Antibody mutations against a Bacillota uracil-DNA glycosylase

Target, uracil-DNA glycosylase from Bacillota: MRSKTERVICGTCQYWTGTRVPCFDNKGVPKVDIIDDFGQCENINSKFIDKKRKNENKCKYHSKWTELL

Starting Fv, with heavy (HC) and light (LC) chains each numbered sequentially: VH: EVQLVESGGALVQPGRSLRLSCAASGFTFSDNTMHWVRQAPGKGLEWVSGISGSGKITGYADSVKGRFTISRDNAKNSLYLQVNSLRAEDTALYYCVKVQYLDDDESGDASVFDYWGQGTLVTVSS VL: DIVMTQFPLSLPVTPGEPASISCRSSQSLLTGFGDNMLDWYLQKPGQSPQLLIYLASNRFSGVPDRFSGSGSGTDFTLKISRVEAEDVGVYYCMQDLRLRTFGQGTRLEIK

Every structure and binding outcome here comes from prediction, and none has been measured.

1. What does HC G108P do in CDR-H3? The glycine only grazes target F48 and K60. The variant ranks worse than the starting design, and the model finds no reliable pose for it. Proline restricts the backbone, so the loop may need a shape that glycine allows.

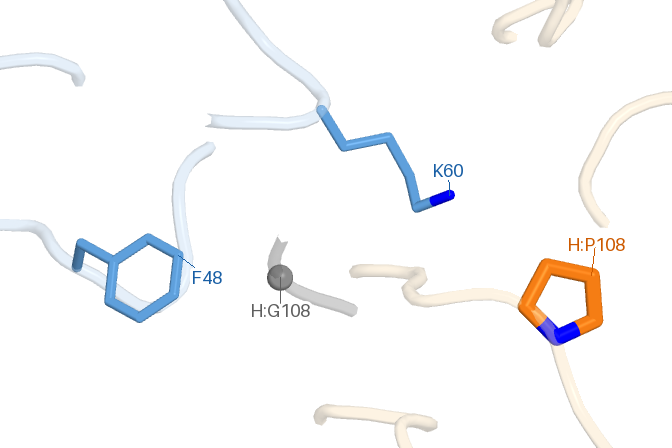
HC G108P laid onto the earlier pose near target F48 and K60, with the old side chain in gray, the new one in orange and target residues in blue. Each close-up shows one of several predicted models, with close polar atoms joined by dashes; a bond that most other predictions lack is treated as absent in the text.

2. How does HC D104G fare? This CDR-H3 aspartate forms a salt bridge with target K47. The mutation is predicted to be neutral, so the starting design stays. Glycine makes no lasting contact, which suggests the bridge is dispensable, perhaps because HC D109 also pairs with K47.

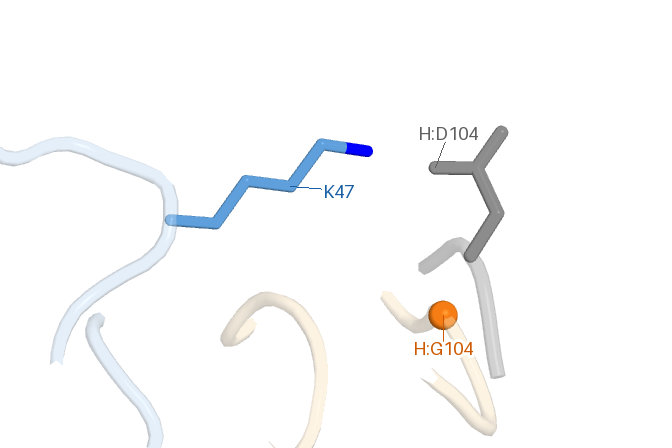
HC D104G beside target K47.

3. What comes of pairing HC G53P with HC S107T? The backbone of G53, in CDR-H2, hydrogen-bonds to target D50, and S107, in CDR-H3, shares a backbone-to-backbone hydrogen bond with target K60. This variant ranks better and becomes the running best. P53 trades the D50 bond for packing against target I49, while T107 keeps its bond and also packs against K60. Both add a little nonpolar contact, a plausible reason for the gain, though either could be responsible.

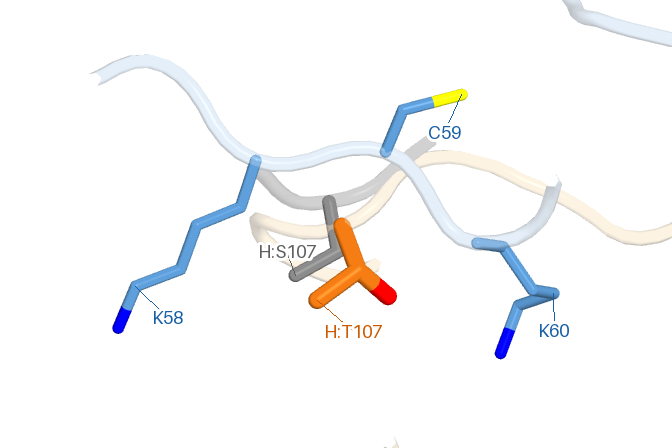
HC S107T with target K58, C59 and K60.

4. How do HC P53F and HC Y101K work together? P53 rests against target I49, and Y101, in CDR-H3, lies against target K47. The pair is predicted to be strongly deleterious, with no dependable pose. Lysine would replace an aromatic surface with a positive charge beside another lysine, and phenylalanine adds bulk, but this variant cannot separate the two.

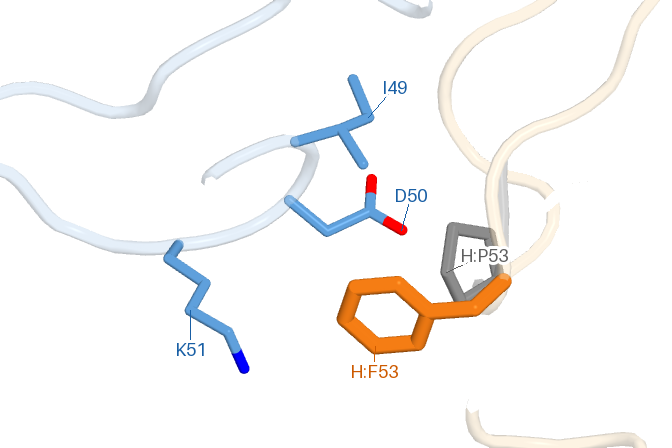
HC P53F laid onto the earlier pose near target I49, D50 and K51.

5. What about HC P53V with HC G108E? The proline contacts target I49, and the glycine brushes target F48 and K60. By the model, this variant is far less likely to bind, and its placement is uncertain. Both variants that replace G108 lose ground, hinting that the loop needs glycine there, although valine may share the blame.

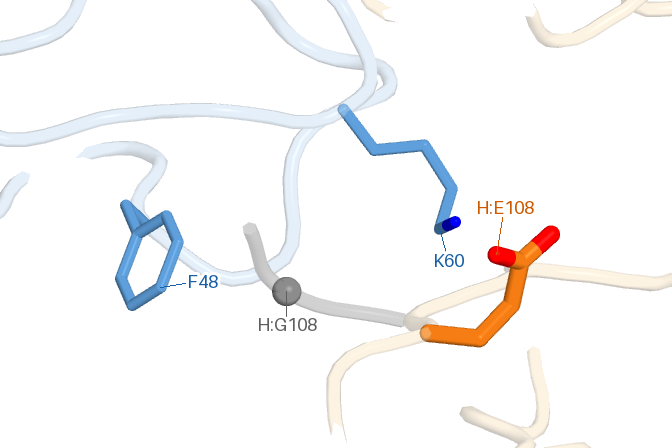
HC G108E laid onto the earlier pose near target F48 and K60.

6. What happens with HC D109Y and LC R100H? D109, in CDR-H3, packs against target K47 and forms a salt bridge with it, while R100, in CDR-L3, hydrogen-bonds to target N45. The pair is predicted to be tolerated, without displacing the running best. Y109 still packs against K47, but H100 hardly reaches N45, and HC D104 loses its K47 bridge too. A new hydrogen bond from HC S111 to the N45 backbone may partly compensate.

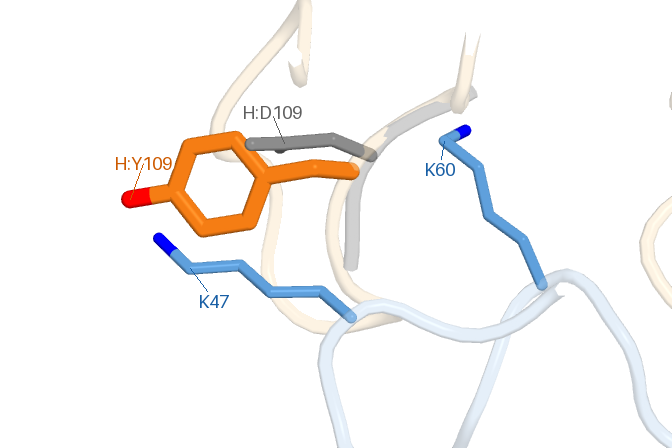
HC D109Y with target K47 and K60.

7. And HC D109G alone? This removes the side chain that lies against target K47 and pairs with its charge. The mutation is expected to help, and joins the running best. G109 only skims target K60 and Y61, and HC D105 loses its salt bridge to K60. However, HC I57, Y101 and D104 gain packing against target I44, S46 and K47, respectively. Glycine may give the loop room to settle, which a bulky tyrosine would not.

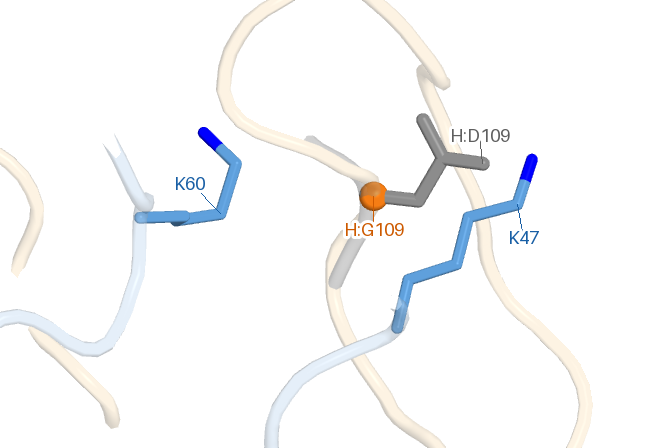
HC D109G with target K47 and K60.

8. Where does HC P53Y lead? The proline's partner is target I49. The variant ranks about level with the running best and is not kept. Tyrosine packs against target I49 and K51 and hydrogen-bonds to the K47 backbone, and its own backbone bonds to D50. HC I57 and LC L99 both lose their packing on target I44, possibly cancelling those gains. Since a ring fits here, Y101K becomes the likelier culprit in variant 4.

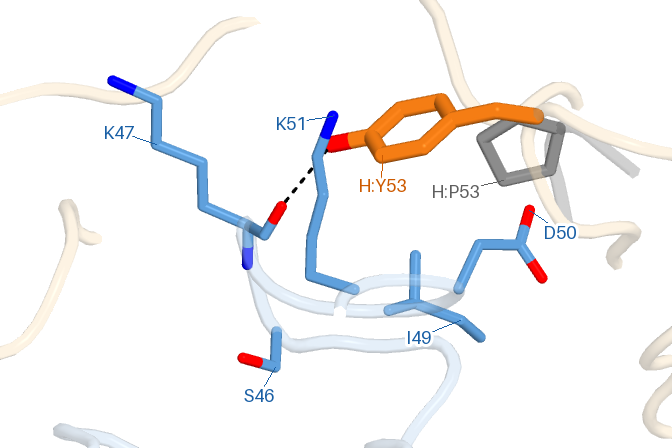
HC P53Y among target S46, K47, I49, D50 and K51.

9. What is the effect of HC G50S plus LC F33N? G50, in CDR-H2, scarcely contacts target I44, while F33, in CDR-L1, lies against target V8, K58 and C59. Together they are predicted to be advantageous, and both are carried forward. S50 packs against I44, as does HC T33, though LC L99 loses that contact. N33 hydrogen-bonds to the backbone of target C59 and K60. The gain could come from a snugger fit around I44, from the amide pairing with exposed backbone, or from both.

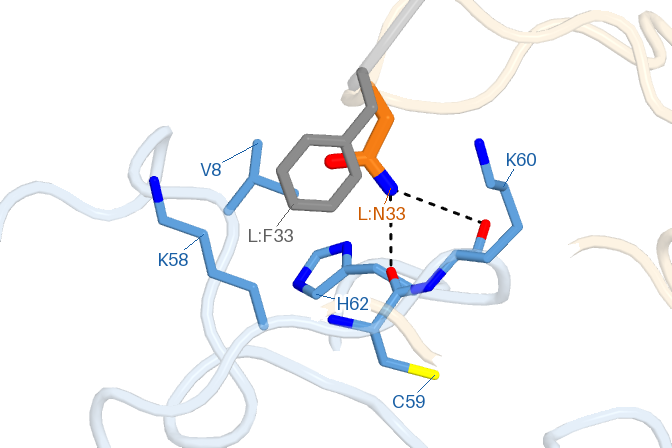
LC F33N with target V8, K58, C59, K60 and H62.

10. How does the model treat HC S52H with HC T107I? S52, in CDR-H2, packs against target I49 and hydrogen-bonds to D50. T107 packs against target C59 and K60 and bonds to the K60 backbone. The variant ranks far worse and yields no trustworthy pose. Histidine may be too large for the serine's niche, or isoleucine may crowd the target's loop; the two are not tested apart.

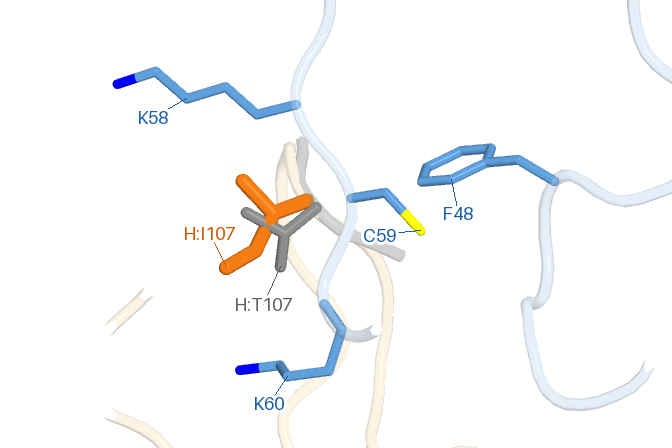
HC T107I near target F48, K58, C59 and K60.

11. Does HC I51L make a difference? This CDR-H2 isoleucine is only marginally in contact with target I44. The swap is predicted to be neutral and is left behind. Leucine stays just as peripheral, as might be expected of a similar side chain that contributes little to the interface.

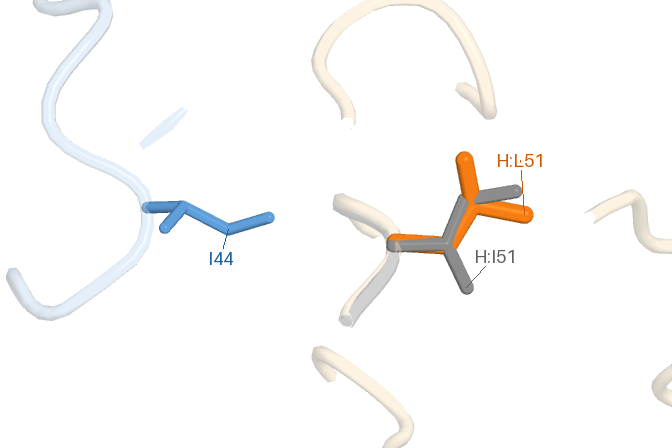
HC I51L near target I44.

12. What do LC N33Y and LC L55F bring? N33 hydrogen-bonds to the backbone of target C59 and K60, and L55, in CDR-L2, just reaches K60. The model finds this variant about as likely to bind as the running best, which stands. Y33 packs against target V8, K58 and K60, F55 against K60 and Y61, and LC M37 gains contact with K60. The added packing seems to offset the lost hydrogen bonds and no more.

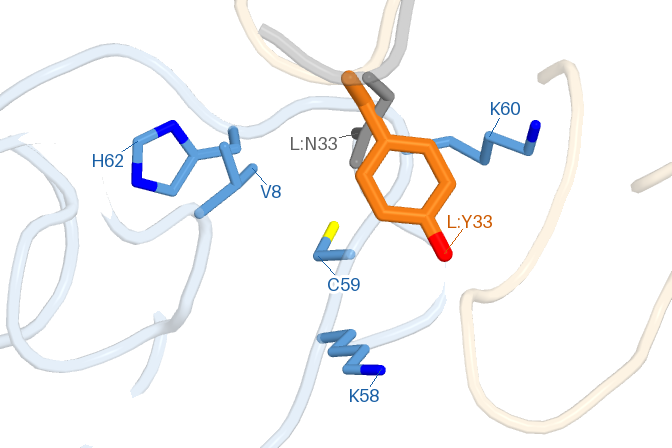
LC N33Y with target V8, K58, C59, K60 and H62.

13. What follows from HC D104N? The aspartate now both packs against target K47 and forms a salt bridge with it. The mutation is expected neither to help nor to hurt, and is not adopted. Asparagine hydrogen-bonds to K47 instead. As with glycine earlier, the charge here appears optional.

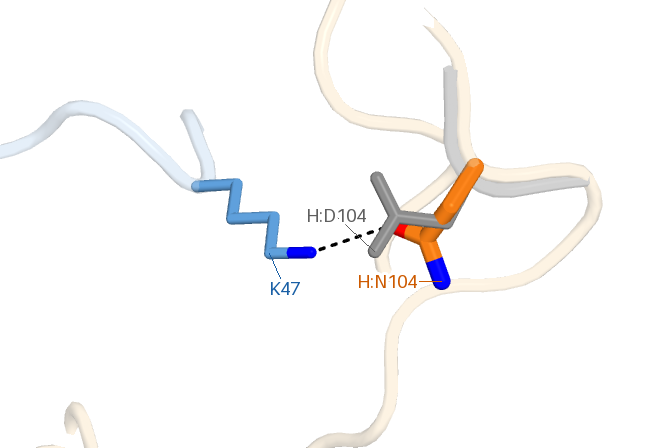
HC D104N beside target K47.

14. How do LC N33W and LC D35Y play out? N33 bonds to the backbone of target C59 and K60, and D35, also in CDR-L1, forms a salt bridge with K60. The ranking is essentially unchanged, and so is the running best. W33 packs against target V8 and K58 and keeps a bond to the C59 backbone, while Y35 packs against K60. The heavy chain may cover for the lost charge: HC D105 regains its K60 salt bridge, and the HC D103 backbone and HC T107 add hydrogen bonds to that lysine.

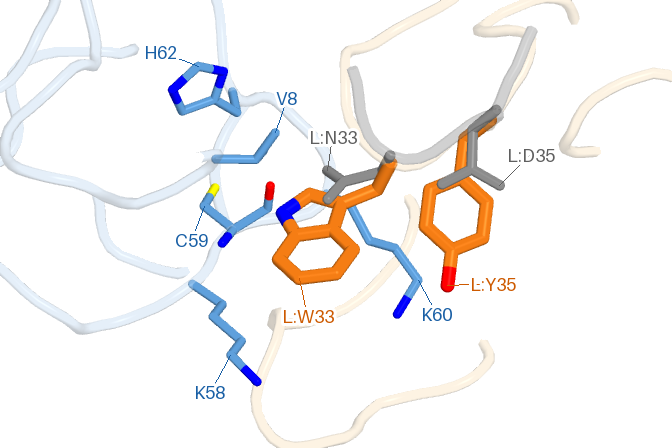
LC N33W and D35Y with target V8, K58, C59, K60 and H62.

15. What results from HC D105Y with LC G32E? D105, in CDR-H3, lightly touches target F48, and G32, in CDR-L1, lightly touches target V8. The combination is predicted to be damaging and is dropped. Y105 gets no firmer hold on F48, E32 hydrogen-bonds to target H62, and HC Y101 gains a bond to the target's S46 backbone. HC D104 loses its contacts with K47, but those looked dispensable before, so the contacts do not clearly explain the decline.

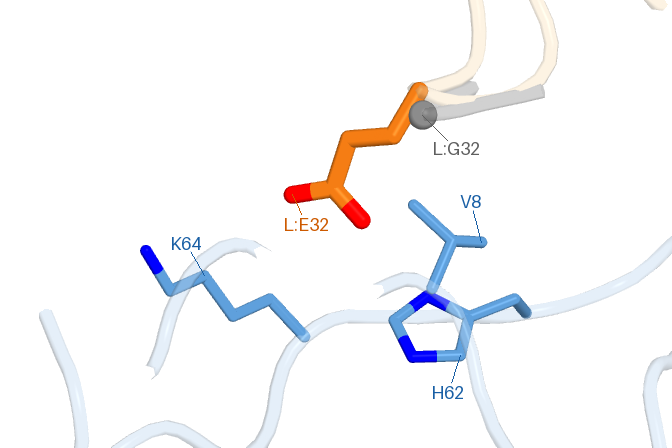
LC G32E near target V8, H62 and K64.

The overall best is variant 9, which carries HC G50S, G53P, S107T and D109G with LC F33N. It ranks far better than the start, and its interface is predicted with confidence.

Final sequence: VH: EVQLVESGGALVQPGRSLRLSCAASGFTFSDNTMHWVRQAPGKGLEWVSSISPSGKITGYADSVKGRFTISRDNAKNSLYLQVNSLRAEDTALYYCVKVQYLDDDETGGASVFDYWGQGTLVTVSS VL: DIVMTQFPLSLPVTPGEPASISCRSSQSLLTGNGDNMLDWYLQKPGQSPQLLIYLASNRFSGVPDRFSGSGSGTDFTLKISRVEAEDVGVYYCMQDLRLRTFGQGTRLEIK

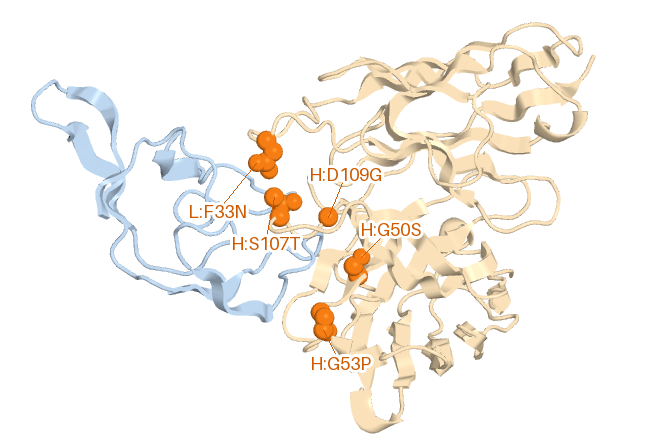
The final complex, with the target in pale blue, the binder in pale orange and the side chains that differ from the start as orange spheres.

Against this target, the predictions favor close packing and backbone hydrogen bonds over a full set of salt bridges. Target I44, I49 and D50 are held by compact side chains: HC T33, S50 and I57 surround I44, P53 rests on I49, and the serines at 52 and 54 hydrogen-bond to D50. Target K47 suits the aromatic ring of HC Y101, while the charges at HC 104 and 109 can each be spared.

Around target C59 and K60, the favored arrangement has threonine at HC 107 and asparagine at LC 33 bonding to the backbone, with LC D35 supplying a counter-charge. Aromatic replacements in the light chain are tolerated there but bring no gain. Target N45 and Y61 are held by LC M37, D96, L99 and R100 and HC S111, most of which were never varied.

The model prefers glycine at both HC 108 and 109, and disfavors proline at 108. Lysine at HC 101, glutamate at HC 108, larger side chains at HC 52 and 107, and HC D105Y with LC G32E also look best avoided, though each was tested only as part of a pair.